Mutating a minibinder against an archaeal HxlR family regulator

The target, an HxlR family transcriptional regulator from Archaea (possibly one domain of it): MKESLIETTYSTEWSGIWQVLGCKWTFHILRFLAVQDAQFNQIQTAIDGLPASTLSTRLKALEEERIVSRTVEDSSPPTVEYSLTEKGTELAAIIEQIEELESRYA

The starting binder, 64 residues long: SNLPGGKLTIADLREMVAAFEEIADEIRRQGRPPTEDDKFFFGLLAALKRILRKMEEEDAAANQ

Structure prediction before any mutation:
């Protein structure tokens, strides 16, 4: 019996990602970070209506799933930047394909 | 995964829909009014199912 692509895609690692994708704010955050790395306030300002507490919770969940990376930049004063990991970049590409397919079959 | 460098396939979408339907079932079992996030999630699931059906129809037509 050959191992199917479906089994690999639906592994334990991927099941957590599907649950994270169930929040509309996740889509907006990933799309923004796919364009540019950003500080917390830049993300919040770019996404209308996103409460700070929600953004904080979402970024923490994305970091725990290794979708987003949080780094402290060597600046004065020090700043914190968020960026997509390779996994996050891959997930953002999936989201883009879903949006393209939705538009195509609308 | 084979997903991000390549295009989403019918098999990929079937797996996503199945996973999302399990999550939707769990949300429904909570017995509370749907939140705005729940409504977004249900809408996304409906869109994925429509996309999957359209792709399956195109694939079937291409194989005739």
């Amino acid at each position: 019996m050959k191992e199917s692509l479906i089994e690999t895609t639906y592994s334990t690692e991927w099941s957590g990602i599907w649950q994270v994708l169930g929040c509309k704010w996740t889509f907006h955050i990933l799309r923004f970070l796919a364009v540019q790395d950003a500080q917390f306030n830049q993300i919040q300002t770019a996404i209308d209506g996103l409460p700070a507490s929600t953004l904080s919770t979402r970024l923490k969940a994305l970091e725990e799933e290794r979708i987003v990376s949080r780094t402290v930049e060597d600046s004065s004063p020090p700043t914190v930047e968020y960026s997509l990991t390779e996994k996050g970049t891959e997930l953002a590409a999936i989201i883009e394909q879903i949006e393209e397919l939705e538009s195509r079959y609308a | 995964s084979n997903l991000p460098g390549g295009k989403l396939t019918i098999a990929d979408l079937r797996e996503m829909v199945a996973a999302f339907e399990e999550i939707a079932d769990e949300i429904r079992r909570q017995g509370r009014p749907p939140t705005e996030d729940d409504k977004f999630f249900f809408g996304l699931l409906a869109a994925l199912k429509r996309i999957l059906r359209k792709m399956e129809e195109e694939d079937a037509a291409a194989n005739q």

The site is largely helical and includes the target's W18, the stretch from L21 to F27, and the helix face from E90 to Y105. The binder meets it with an N-terminal loop and two helices. Nothing here was measured in a lab: every structure and outcome is a computed prediction.

All mutations are in the binder. Each variant is made from and compared with the template, the best design so far, and its mutations are carried forward only if it becomes the new template.

1. The binder's loop residue P4 rests against the target's E90. What does P4N do? Result: The mutation is predicted to be tolerated, and the template stays. The binder shifts and N4 only grazes E90, suggesting that the proline contact contributes little.

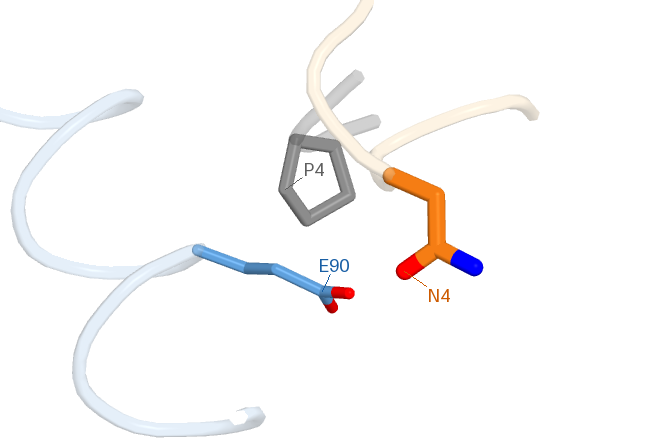
P4N near the target's E90, with the old side chain gray, the new one orange and target residues blue, as in all close-ups. Each close-up shows one of several predicted models, with close polar atoms joined by dashes; some don't hold up in repeat predictions, and the text doesn't count them.

2. E15 in helix 1 touches the target's I6, while K54 and M55 in helix 2 lie against its Y105. How does E15D/K54E/M55E fare? Result: The modelled interface deteriorates sharply, leaving no reliable placement for the binder. Carboxylates may cover the Y105 ring poorly compared with lysine and methionine, but no single mutation can be blamed.

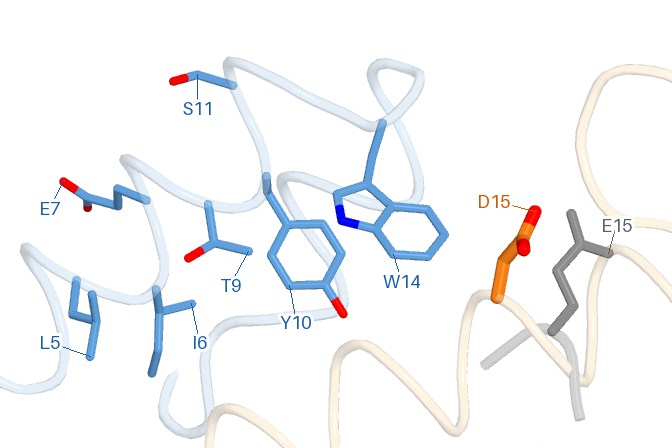
E15D with target residues including I6, Y10 and W14.

3. I51 in helix 2 sits among the target's L101, E102 and Y105. What follows from I51R? Result: It is predicted to be severely damaging, and the binder's position becomes uncertain. Although arginine could pair with E102, this spot probably needs a compact hydrophobic side chain against the leucine and tyrosine.

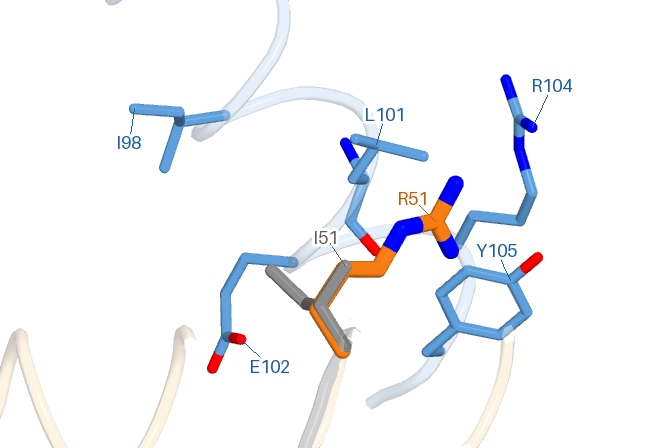
I51R laid onto the template's pose, with the target's L101, E102 and Y105.

4. S1 has no stable partner, M16 in helix 1 touches the target's W18 and I98, and F40 in helix 2 covers its C23, K24 and F27. What is expected of S1A/M16F/F40M? Result: A large predicted loss, with no trustworthy pose. A rigid ring may crowd position 16, or methionine may cover less than F40 did; the effects cannot be separated.

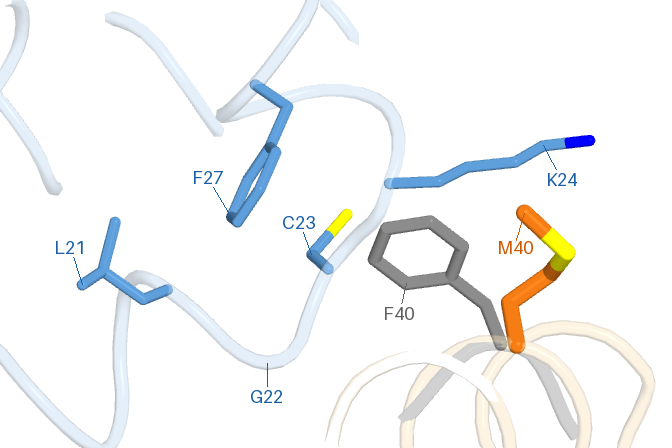
F40M laid onto the template's pose, with the target's C23, K24 and F27.

5. E15 contacts the target's I6, and F41 in helix 2 lies over its G22. How does E15Q/F41Q compare? Result: The modelled interface improves, and this variant becomes the template. Q15 lies against the target's W14, while Q41 hardly reaches G22. The new tryptophan contact may contribute, but neither mutation is tested alone here.

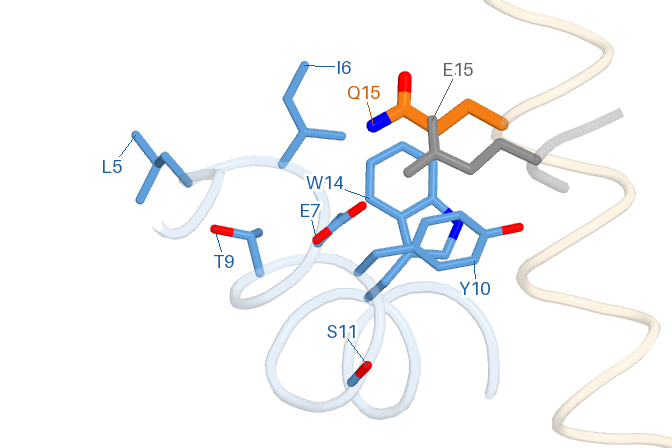
E15Q with target residues including I6 and W14.

6. N2, in the loop, makes no lasting contact with the target. What happens with N2Y? Result: It is predicted to be advantageous and joins the template. The binder repositions, with Y2 nestled against the target's E13, I17, L91 and I94. The binder's L3 also gains contact with I94, though its M16 leaves W18. The ring probably covers a hydrophobic patch that asparagine left unused.

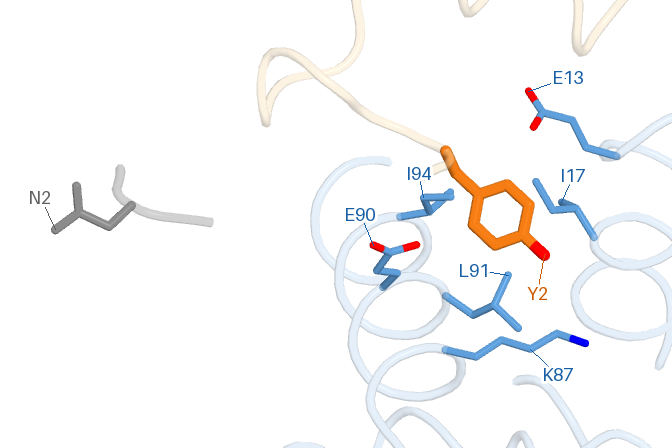
N2Y with the old binder laid onto the new pose, beside the target's E13, I17, L91 and I94.

7. L8, in the loop, leans on the target's Q97 and hydrogen-bonds to it through the backbone. What is the effect of L8Y? Result: It is expected to hurt badly, and no dependable pose emerges. Tyrosine has the same backbone groups, so its bulkier, polar-tipped side chain is the likelier problem.

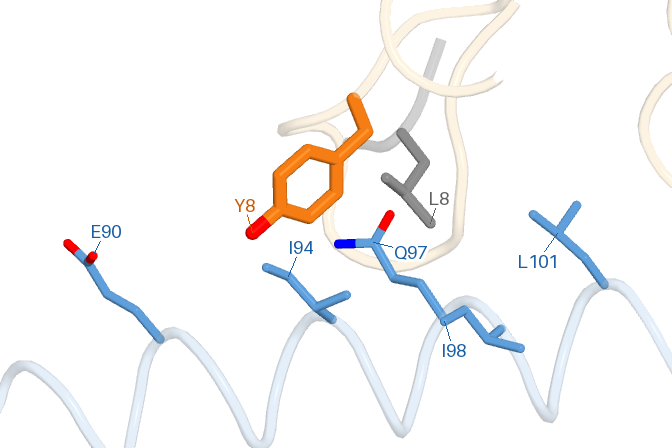
L8Y laid onto the template's pose, with the target's I94, Q97 and L101.

8. The loop's L3 touches the target's I94, and Q15 now hydrogen-bonds to its W14. Where does L3V/Q15R lead? Result: The pair is predicted to impair binding. The pose moves, and neither new residue keeps a steady contact. The binder's M16 trades the target's W14 for W18 and I98. Valine may be too short or arginine a poor fit beside W14, or both.

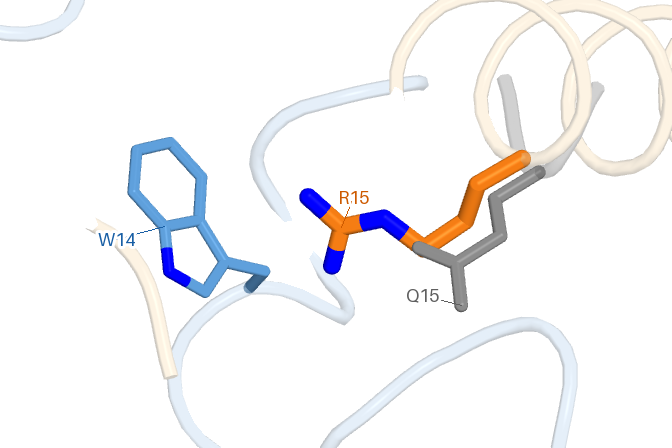
Q15R beside the target's W14.

9. Y2 contacts the target's E13, I17, L91 and I94, and D37 in helix 2 touches its C23. What about Y2F/D37E? Result: Little change is predicted, so the template is kept. F2 retains E13, I17 and I94, adds the target's W14 and K87, and forms a backbone hydrogen bond to E90. E37 only brushes the target's G22. The ring at position 2 seems to matter more than its hydroxyl.

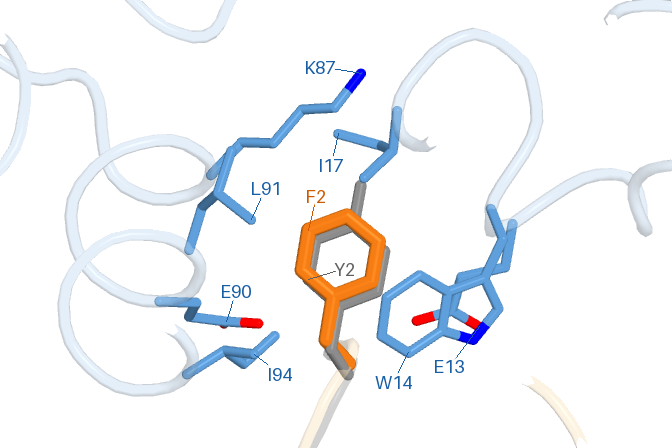
Y2F with the target's E13, W14, I17, K87, E90, L91 and I94.

10. F20 in helix 1 lies on the target's W18. In helix 2, Q41 now touches the target's G22, and A47 scarcely reaches its E102. How does F20G/Q41F/A47L perform? Result: A large predicted gain makes this the template. G20 all but leaves W18, the restored F41 takes up contact with it, and L47 reaches E102. In the loop, L3, K7 and L8 gain the target's A93, Q97 and W14 respectively, while G6 loses its backbone bond to Q97. Removing the ring at 20 may let helix 2 settle around W18, but the credit belongs to the combination.

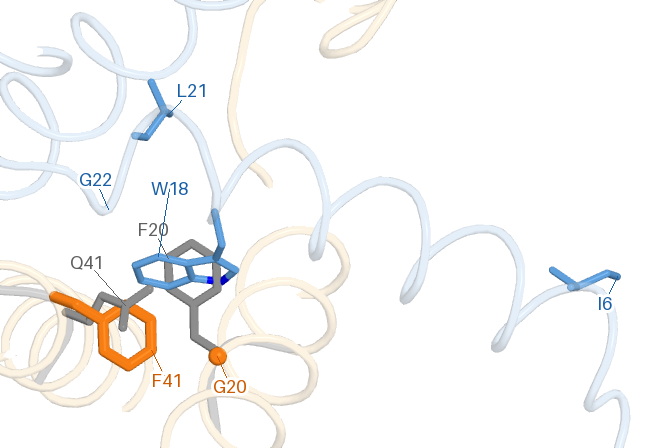
Q41F and F20G with the target's W18, L21 and G22.

11. D37 now touches the target's C23, hydrogen-bonds to the backbone of its K24 and forms a salt bridge with its R58. What does D37H do? Result: The modelled interface deteriorates. H37 keeps C23 and bonds to the backbone of the target's G22, but the K24 and R58 links disappear. Losing the negative charge is a plausible cause, consistent with glutamate being tolerated in variant 9.

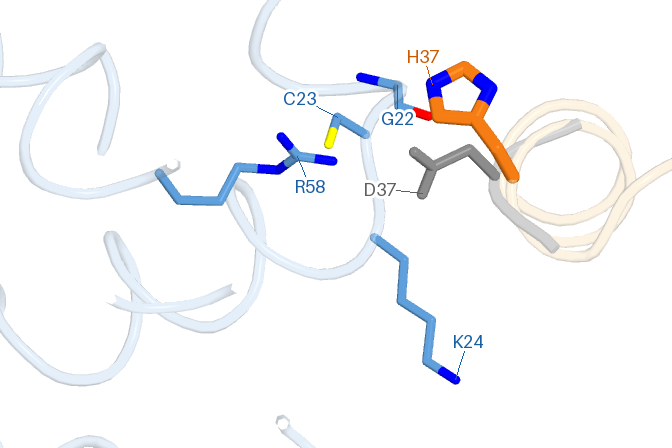
D37H with the target's G22, C23, K24 and R58.

12. F41 rests on the target's W18. How does F41W compare? Result: It is predicted to be highly damaging. W41 still touches W18 and adds the target's G22, but the binder's M16 loses W18, and its L3 and K7 lose A93 and Q97. The larger ring may disturb the binder's seating, though these contacts do not fully explain so large a drop.

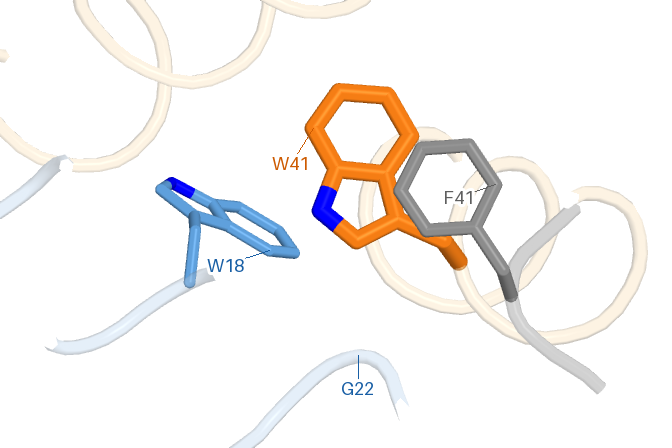
F41W with the target's W18 and G22.

13. L8 touches the target's W14, Q97 and L101, with a backbone bond to Q97, and L45 in helix 2 touches its W18. What comes of L8I/L45F? Result: The pair is expected to hurt. I8 keeps Q97 and L101 but misses W14. F45 stays on W18, while the binder's M16 loses it. Different branching at 8 or extra bulk at 45 could be responsible.

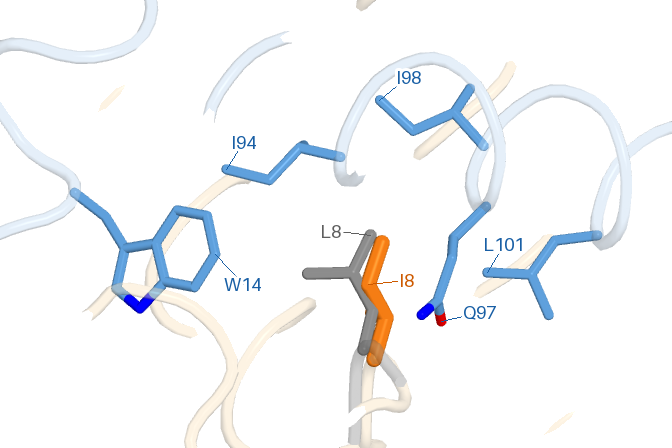
L8I with the target's W14, Q97 and L101.

14. S1 skims the target's E90, and Y2 lies against its E13, I17, E90, L91 and I94. What is predicted for S1N/Y2R? Result: A predicted loss. N1 just grazes E13, and R2 finds no stable partner despite the nearby glutamates. Losing the aromatic ring is the likelier cause, although S1N is not tested separately.

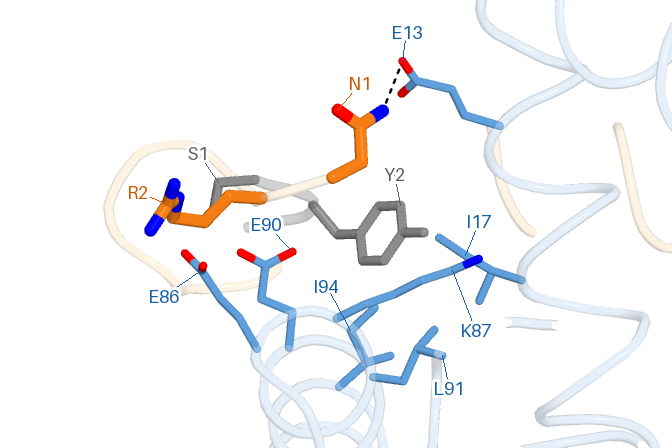
Y2R and S1N with the target's E13, I17, E90, L91 and I94.

15. In helix 2, F41 touches the target's W18, L44 its W18, F27 and I98, and L47 its E102. How does F41N/L44R/L47F fare? Result: It is predicted to impair binding severely, and the binder cannot be placed with confidence. A charge in the hydrophobic surroundings of position 44 is a natural suspect, but the other mutations may share the blame.

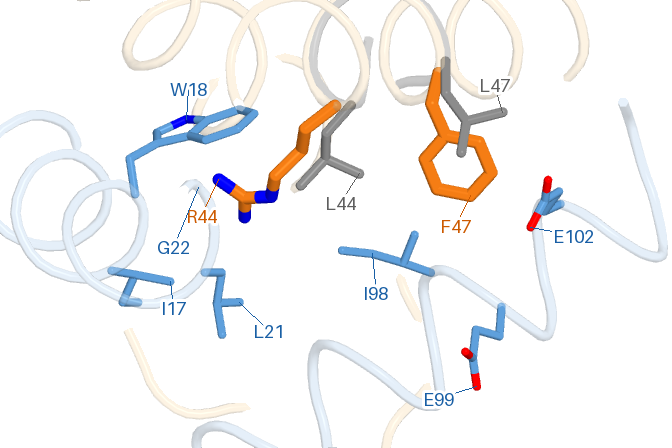
L47F and L44R laid onto the template's pose, with the target's W18, I98 and E102.

16. Q15 now makes only glancing contact with the target's W14. What does Q15S change? Result: The modelled interface holds about level, and the template stands. S15 lies against W14, so a long side chain appears unnecessary here.

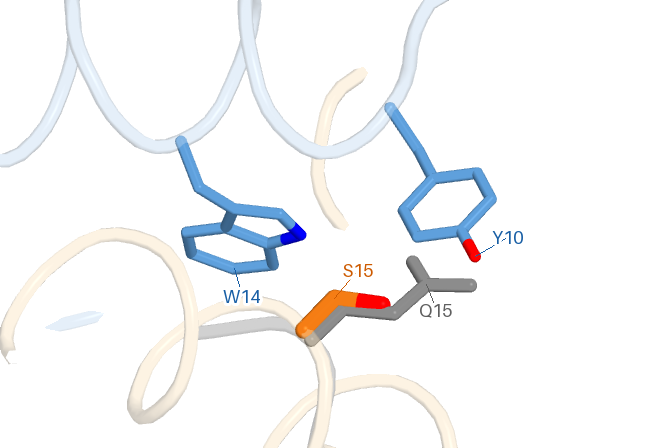
Q15S with the target's Y10 and W14.

17. L44 sits among the target's W18, F27 and I98. What follows from L44T? Result: It is predicted to be damaging. T44 keeps W18 and hydrogen-bonds to the backbone of the target's L21, but no longer reaches F27 or I98. The binder's loop also gains backbone bonds while losing packing contacts. The added hydrogen bonds apparently cannot replace leucine's hydrophobic reach.

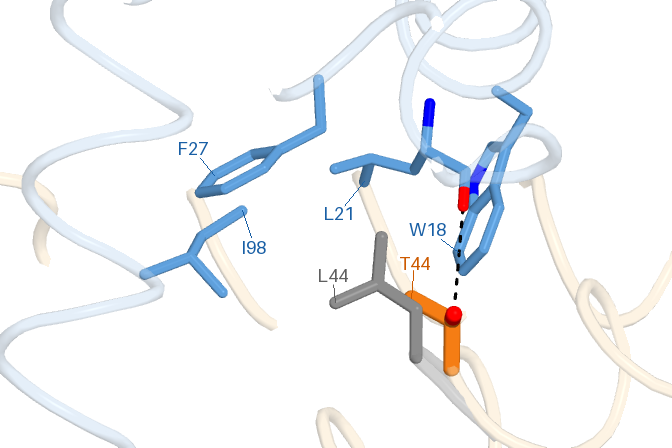
L44T with the target's W18, L21, F27 and I98.

18. L45 lies against the target's W18. What is the effect of L45R? Result: It is predicted to be tolerated, without displacing the template. R45 still touches W18, perhaps using its aliphatic stem while the charged tip stays in solvent.

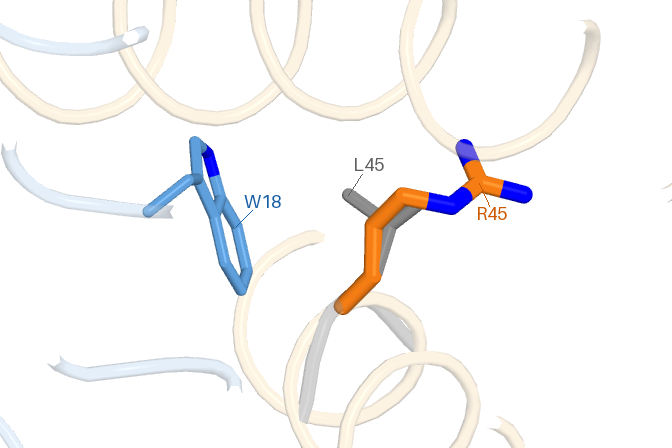
L45R beside the target's W18.

19. Q15 lightly touches the target's W14. How does Q15E, a return to the starting residue, compare? Result: It is expected to make little difference, and the template is unchanged. E15 lies against W14 and hydrogen-bonds to it. Whatever glutamine contributed in variant 5, this template does not seem to need it.

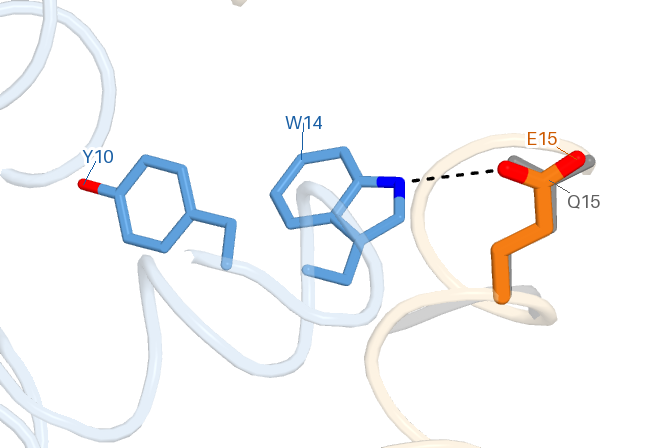
Q15E with the target's Y10 and W14.

The best design overall is variant 10, with a confidently modelled interface that is predicted to be far better than the starting one. It carries N2Y/E15Q/F20G/A47L, position 41 having returned to phenylalanine.

Its sequence: SYLPGGKLTIADLRQMVAAGEEIADEIRRQGRPPTEDDKFFFGLLALLKRILRKMEEEDAAANQ

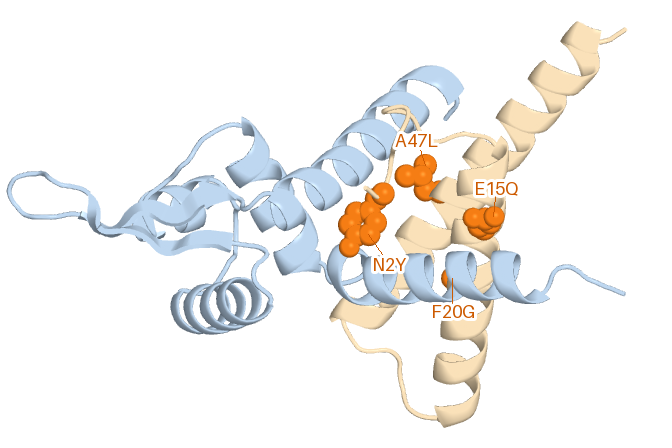
The whole final complex, with the target pale blue, the binder pale orange and side chains that differ from the start as orange spheres.

For this target, the predictions favor closely fitted hydrophobic side chains. The target's W18 is central, surrounded by the binder's M16, I23, F41, L44, L45 and L48. Leucine suits binder position 44, where it also reaches the target's F27 and I98, and phenylalanine suits 41 better than tryptophan. Glycine at 20 and leucine at 47 are favored along with F41, as a set. Isoleucine at 51 fits the target's L101, E102 and Y105, with the binder's K54, M55 and E58 also covering Y105.

In the binder's loop, the predictions favor an aromatic ring at 2 against the target's I17 and I94, and keeping leucine at 3 and 8. At the start of helix 2, they favor an acidic residue at 37 near the target's R58, and keeping F40 over its C23, K24 and F27. Binder positions 4, 15 and 45 accept some polar substitutions.

The predictions argue against arginine at 51, tyrosine at 8, tryptophan at 41, threonine at 44 and histidine at 37. With less certainty, because these changes came with others, they also disfavor arginine at 2 or 44 and acidic residues at 54 and 55.